# A nanobody against interleukin-1 family member 10

The target was interleukin-1 family member 10 from colugos (Cynocephalidae): MCSLPMARYYIIKDADQKAVYVRDSQLLVGDPEADNCCAEKICVLPNRGLDRTKVPILLGIQGGSRCLACVETGEGPSLQLEDVCIEDLYKGGEQATRFTFFQSSLGSAFRLEAAAWPGWFLCGPAKPQQPVRLTEESEPSARTKFYFEQSR

The starting binder was a 122-residue nanobody: QVQLVESGGGLVQAGGSLRLSCAASGLTFSNYNMGWFRQAPGKEREFVAAIYPGGSTLYADSVKGRFTISRDNSKNTQYLQMNSLKPEDTAVYYCAASRSILIQDPDDIDYWGQGTQVTVSS

Here is the predicted structure of the unmutated complex.
Amino acid sequence: MCSLPMARYYIIKDADQKAVYVRDSQLLVGDPEADNCCAEKICVLPNRGLDRTKVPILLGIQGGSRCLACVETGEGPSLQLEDVCIEDLYKGGEQATRFTFFQSSLGSAFRLEAAAWPGWFLCGPAKPQQPVRLTEESEPSARTKFYFEQSR
Amino acid sequence: QVQLVESGGGLVQAGGSLRLSCAASGLTFSNYNMGWFRQAPGKEREFVAAIYPGGSTLYADSVKGRFTISRDNSKNTQYLQMNSLKPEDTAVYYCAASRSILIQDPDDIDYWGQGTQVTVSS
Repeated sequence: MCSLPMARYYIIKDADQKAVYVRDSQLLVGDPEADNCCAEKICVLPNRGLDRTKVPILLGIQGGSRCLACVETGEGPSLQLEDVCIEDLYKGGEQATRFTFFQSSLGSAFRLEAAAWPGWFLCGPAKPQQPVRLTEESEPSARTKFYFEQSR
Repeated sequence: QVQLVESGGGLVQAGGSLRLSCAASGLTFSNYNMGWFRQAPGKEREFVAAIYPGGSTLYADSVKGRFTISRDNSKNTQYLQMNSLKPEDTAVYYCAASRSILIQDPDDIDYWGQGTQVTVSS
């Protein structure tokens, strides 16, 4: 378990109030209780090695012991969960760019753009209980818009 | 071009109440997370409270239950209702605005107001 005294935790939901959660090492959006899960408390730290005007943030799960990463696949980036402590990514600065997302505001919602792949955004599934993924160019608002609630 | 203007500070007896206001201009208020920080003489600026565009709130432990933050997006204004004031609440209170959801760290704040003095006498 990482020691993260400066980290903040959030529950992330989509426009239909479906929560982000983890099952079988995948990040999903849906009703976690239907899968005998709880909404994931997403650990958030800034990436201070990148341009702060773009609001660069790191996103961790399971107390920050695994993090969201963007990985090149030859057909564009793919979202993966990697076993890395978010505190180590924070200390790495710009070396953690493939783990970094630019947060942009859209009213009370946010979009999360992959820092290493401009124009690619975190995207929720069309159907519940399916994986979060990356999509090129923003799609209609319901799939790249996320809402956060501060968690203890 | 961005301005955050605090008002409502002053001198108050312990146990009393004050309401701070912060009017914002030069930004799209509904896109900003808003907050309050305070700084007592000889101390570092510390987080007090925040309110996100959707209305969810966050408070420092030292003010929970006594302070209430609110916002009116139609007036580009946030408020801090401070009840049951104590001498240790004496400080300059600063309005803060940031696009980052990480609003508790001064290093993540985009804009600051000039501050308003709150003095709580015993």

Residues are numbered sequentially along each chain, not by an antibody scheme. The target site offered nonpolar surface at Tyr10, Phe110 and Phe148 and along Val44, Leu45 and Pro46, with positive charges at Arg8, Arg48 and Arg52. In the binder's third binding loop, CDR3, Ile101 lay against the aromatic group, Leu102 covered the Val44 stretch, and Asp105 and Asp108 formed salt bridges with target Arg48. CDR2 reached target Phe148 and Gln150, while CDR1 met the loop around Gly107.

All structures and effects on binding described here were computed, not measured.

Trial 1. The variant combining tyrosine 52 to leucine, leucine 102 to asparagine, aspartate 105 to leucine and aspartate 108 to glutamate, modelled with the target, seemed a stronger binder. In CDR2, Leu52 kept the contact with target Phe148. In CDR3, Asn102 stayed on the Val44 stretch but left target Arg8, while Leu105 and Glu108 traded salt bridges for packing against target Pro46. Glu108 also gained a backbone hydrogen bond to target Arg52. Covering the proline may have helped, though no mutation was tested alone here. All four were carried forward.

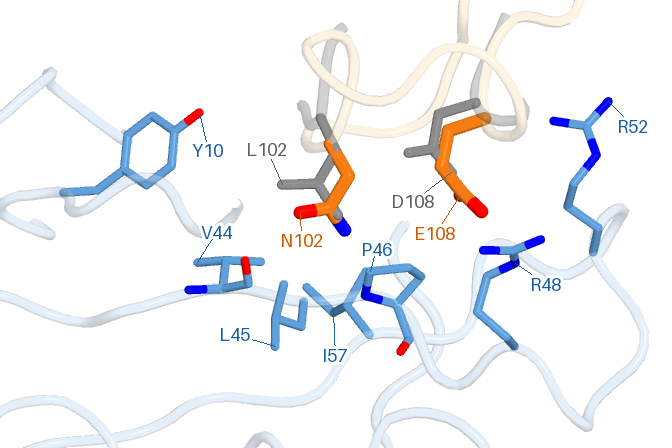
Leucine 102 to asparagine and aspartate 108 to glutamate near target Val44, Pro46 and Arg48, with old side chains gray, new ones orange and target residues blue. Only one of the repeated predictions is pictured each time, with dashes for its possible hydrogen bonds; some don't hold up in repeat predictions, and the text doesn't count them.

Trial 2. With threonine replacing asparagine 31 in CDR1, the binder was expected to bind more tightly than the best design so far. Thr31 kept the backbone hydrogen bond to target Ser105 but packed less against it, and binder Pro53 gained contact with target Phe110. The branched threonine may have settled the neighbouring loops. It was kept.

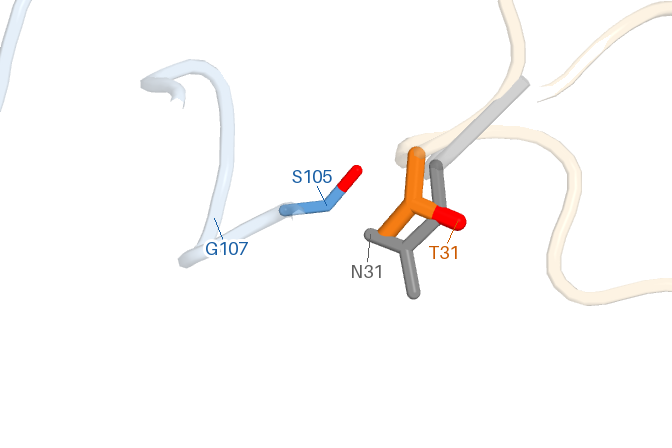
Asparagine 31 to threonine beside target Ser105 and Gly107.

Trial 3. The bottom line on isoleucine 101 to valine with leucine 105 to serine was much poorer predicted binding. The shorter Val101 lost target Ile57 and Gln103, including a backbone hydrogen bond to the latter. Leu105 had rested against target Met6 and Pro46, whereas Ser105 only grazed Met6 and Arg48. Both mutations removed nonpolar bulk, so either could have been responsible. The pair was dropped.

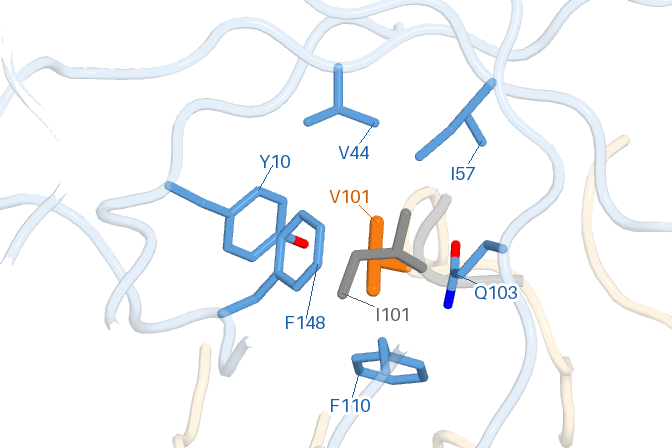
Isoleucine 101 to valine among target Tyr10, Ile57, Gln103, Phe110 and Phe148.

Trial 4. The variant with asparagine 33 to threonine and asparagine 102 to aspartate showed far poorer predicted binding. Position 33 in CDR1 lost what little contact it had. Asp102 formed a salt bridge with target Arg8 but left Val44, Leu45 and Pro46, and binder Leu105 also came off that proline. A charged group is costly to bury, which may explain the retreat from this nonpolar stretch.

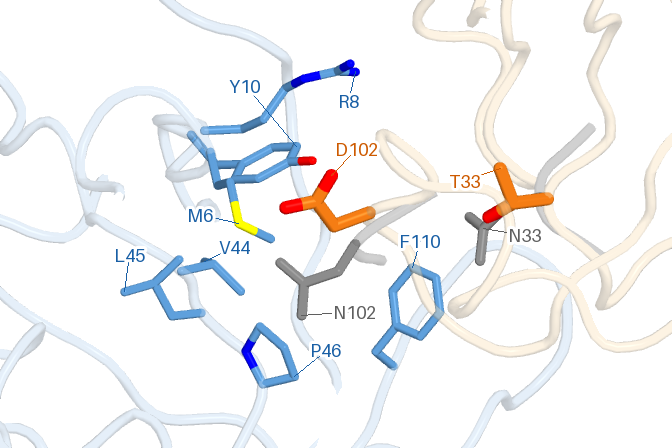
Asparagine 102 to aspartate and asparagine 33 to threonine, with target Arg8, Val44, Pro46 and Phe110.

Trial 5. The sequence containing isoleucine 101 to glutamine was predicted to bind much more loosely. Gln101 still met target Tyr10, Gln103 and Phe148, but lost Ile57, Phe110 and its backbone hydrogen bond to Gln103. Binder Thr31 and Arg99 lost backbone hydrogen bonds too. A polar amide probably suited this largely aromatic pocket poorly.

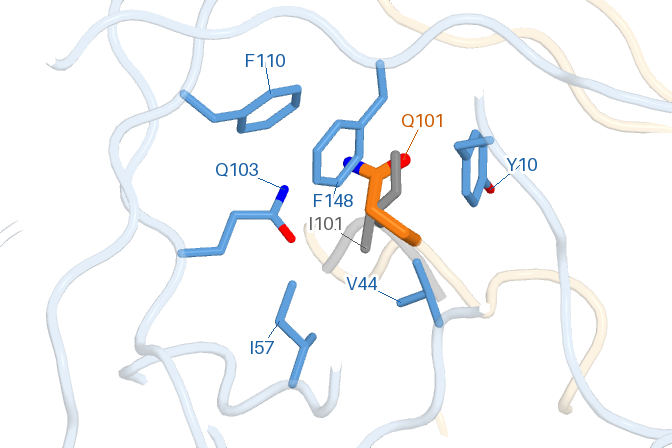
Isoleucine 101 to glutamine among target Tyr10, Ile57, Phe110 and Phe148.

Trial 6. The thing to know about glutamate 108 to aspartate was that it greatly weakened the modelled interaction. One methylene shorter, Asp108 gained a salt bridge with target Arg48 but stopped packing against Pro46 and Arg52. Binder Asp107 lost its own bridge to that Arg48, and Asn102 slipped off target Val44 and Pro46. Since the charge was unchanged, reach seemed to be what mattered.

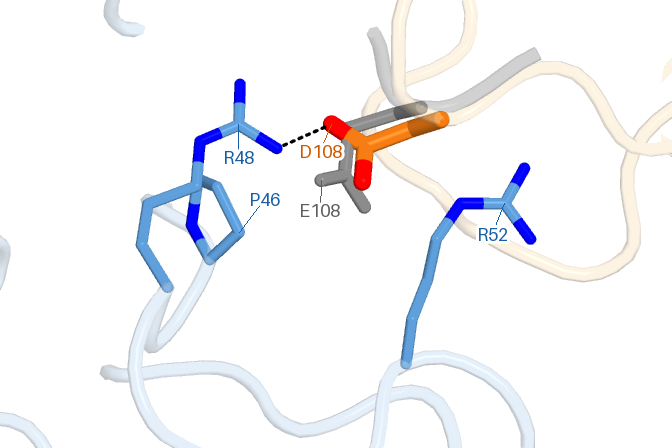
Glutamate 108 to aspartate beside target Pro46, Arg48 and Arg52.

Trial 7. Modelled with the target, the variant carrying proline 53 to tyrosine, leucine 58 to tyrosine, asparagine 102 to aspartate and aspartate 110 to leucine appeared a far weaker binder. Previously, Pro53 had touched target Ser108 and Phe110, Leu58 had met target Tyr10 and Gln150, and Asp110 had paired with target Arg52. The variant could not be placed reliably, so its contacts offered no explanation.

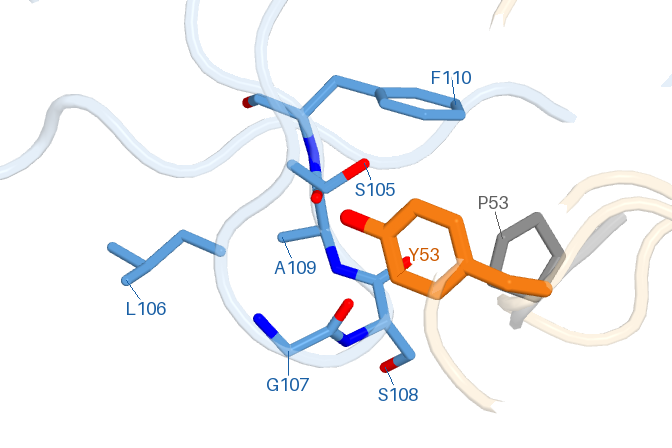
Proline 53 to tyrosine, overlaid on the earlier design's pose, near target Ser108 and Phe110.

Trial 8. With isoleucine 101 to valine and asparagine 102 to leucine, the binder was expected to bind far more tightly than the best design so far, still that of trial 2. Val101 lost target Ile57 but held the aromatic pocket and its backbone hydrogen bonds. The restored Leu102 covered the Val44 stretch and added target Arg8, while binder Ala50, Leu52 and Ser56 gained contacts with target Gln150. Leucine plausibly matched the nonpolar stretch better than asparagine, although neither mutation was isolated. Both were carried forward.

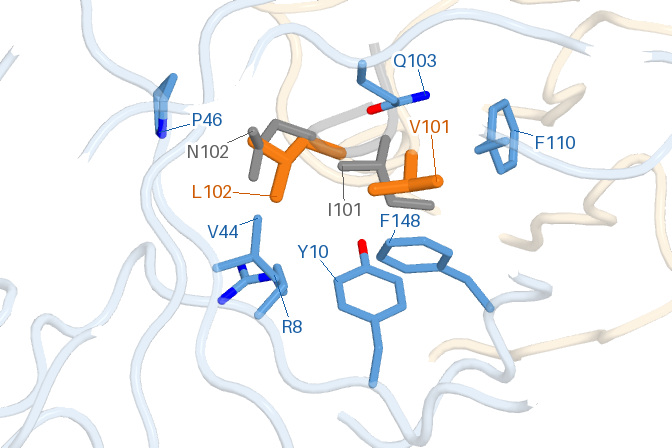
Isoleucine 101 to valine and asparagine 102 to leucine, with target Arg8, Tyr10, Val44, Pro46 and Phe110.

Trial 9. For arginine 99 to tyrosine in CDR3, the bottom line was much poorer computed binding. The backbone hydrogen bond to target Gln103 survived, but the side-chain bond to the backbone of target Thr53 disappeared, as did some CDR2 contacts with Gln150. A rigid ring probably could not stand in for arginine's long, flexible hydrogen-bond donor.

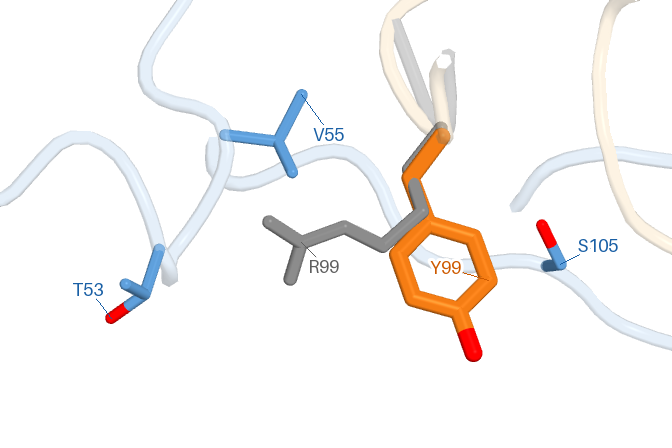
Arginine 99 to tyrosine near target Thr53, Val55 and Ser105.

Trial 10. The variant with alanine 50 to threonine, valine 101 to phenylalanine, leucine 102 to tryptophan and glutamate 108 to methionine showed far poorer predicted binding. No dependable arrangement of the complex emerged. Large rings at 101 and 102 may have crowded the interface, and methionine could not have kept Glu108's salt bridge with target Arg48, but the cause remained uncertain.

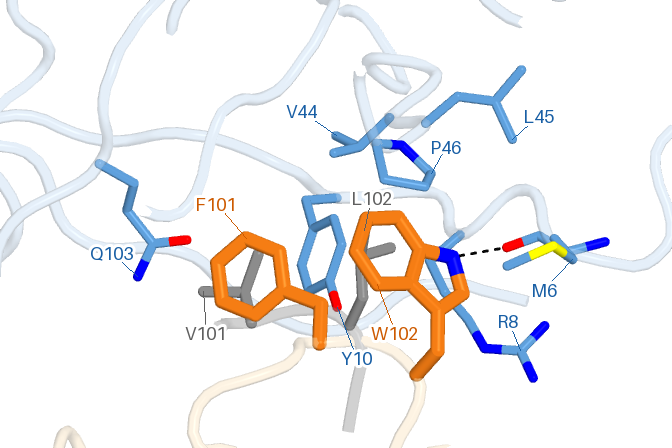
Leucine 102 to tryptophan and valine 101 to phenylalanine, with target Arg8, Tyr10, Pro46 and Gln103.

Trial 11. The sequence containing alanine 50 to histidine in CDR2 bound much more loosely in the prediction. His50 leaned against target Gln150 instead of making a backbone hydrogen bond to it. Binder Leu52 lost its packing on that glutamine, and Ser56 lost a backbone bond to it, suggesting that the bulky ring disturbed its neighbours' fit.

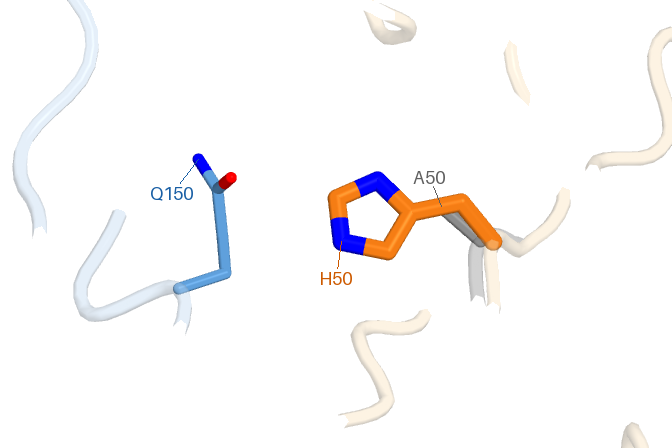
Alanine 50 to histidine beside target Gln150.

Trial 12. The point about serine 30 to leucine, threonine 57 to arginine, arginine 99 to isoleucine and aspartate 107 to glutamine was that together they sharply weakened the predicted interaction. Binder positions 30 and 57 stayed at the fringe. Ile99 lost the bond to target Thr53, Gln107 swapped a backbone bond to target Arg52 for packing against Arg48, and CDR2 contacts with target Gln150 thinned. The loss at 99 echoed trial 9, making it a plausible contributor.

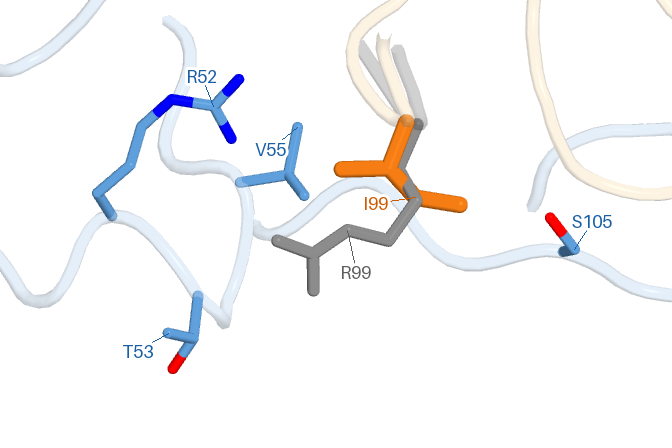
Arginine 99 to isoleucine near target Arg52, Thr53, Val55 and Ser105.

Trial 13. The variant with glycine 54 to serine, serine 56 to isoleucine, leucine 102 to tyrosine and aspartate 107 to leucine seemed a much weaker binder when modelled. Its position on the target was too uncertain to read contacts from. Isoleucine removed the Ser56 hydroxyl that had bonded to the backbone of target Gln150, and tyrosine may have been too large at 102.

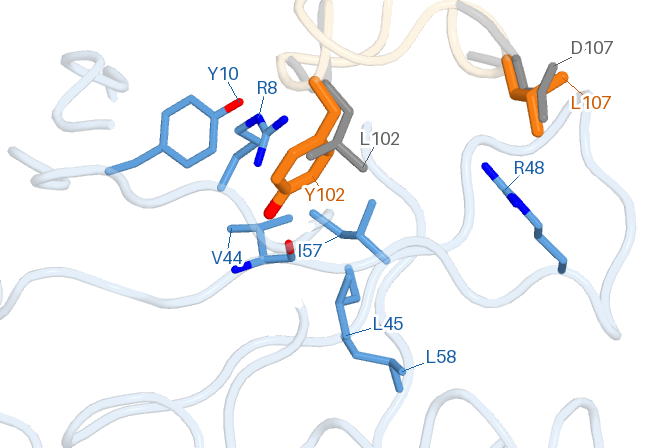
Leucine 102 to tyrosine and aspartate 107 to leucine, overlaid on the earlier design's pose, with target Arg8, Tyr10, Val44 and Arg48.

Trial 14. With alanine 50 to threonine alone, the binder was expected to bind about as tightly as before. Thr50 hydrogen-bonded to target Gln150 through its side chain, replacing alanine's backbone bond. The position apparently had room for a small polar group, so this mutation alone was unlikely to explain trial 10. Alanine was retained.

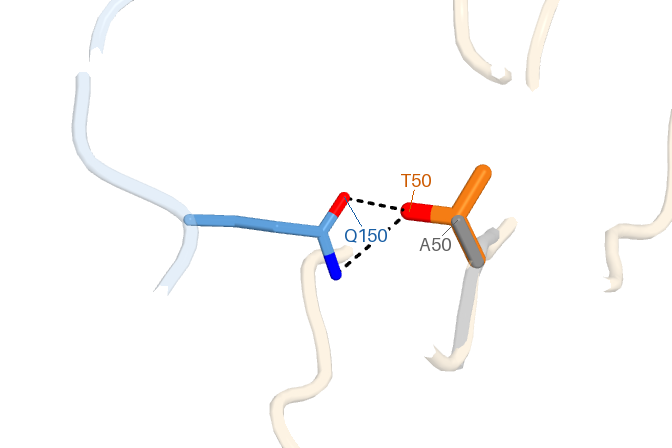
Alanine 50 to threonine beside target Gln150.

Trial 15. The upshot of arginine 99 to isoleucine with glutamine 104 to aspartate was far poorer predicted binding. Ile99 packed against target Val55 but lost Thr53, while Asp104 turned a hydrogen bond with target Arg8 into a salt bridge. Binder Glu108 gained a bridge to target Arg52, yet Asp107 and Ile109 lost their backbone bonds to it. The new charge pairs apparently did not make up for the lost hydrogen bonds.

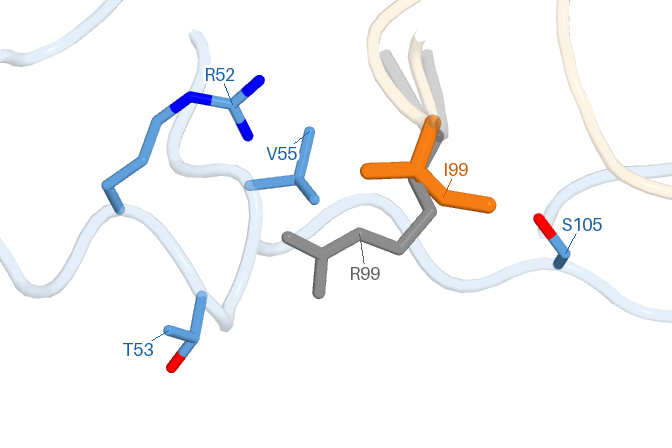
Arginine 99 to isoleucine with target Arg52, Thr53 and Val55.

The best design overall came from trial 8 and was predicted to bind far better than the start. Its net changes were asparagine 31 to threonine, tyrosine 52 to leucine, isoleucine 101 to valine, aspartate 105 to leucine and aspartate 108 to glutamate.

Its sequence was: QVQLVESGGGLVQAGGSLRLSCAASGLTFSTYNMGWFRQAPGKEREFVAAILPGGSTLYADSVKGRFTISRDNSKNTQYLQMNSLKPEDTAVYYCAASRSVLIQLPDEIDYWGQGTQVTVSS

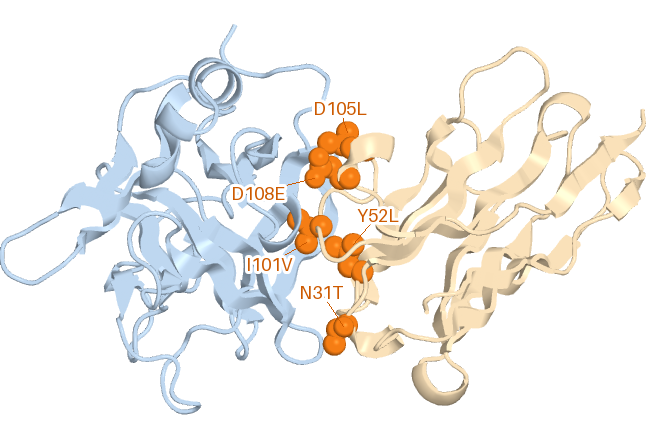
The final complex, with the target pale blue, the binder pale orange and side chains that differ from the start as orange spheres.

Against this target, the predictions favored medium-sized aliphatic residues in CDR3: valine or isoleucine at 101 in the aromatic pocket, and leucine at 102 along target Val44 to Pro46. Around that core, they favored arginine at 99 to reach the backbone of target Thr53, glutamate over aspartate at 108 to reach target Pro46, and, less certainly, leucine at 105. Elsewhere in the binder, they preferred threonine at 31 and a small residue at 50, leaving CDR2 close against target Gln150.

They disfavored glutamine at 101, histidine at 50 and replacing Arg99. Aspartate at 102 and aromatic rings at 101 or 102 also fared badly, though only tested alongside other mutations. A new salt bridge was generally a poor predicted trade when it cost nonpolar packing or backbone hydrogen bonds.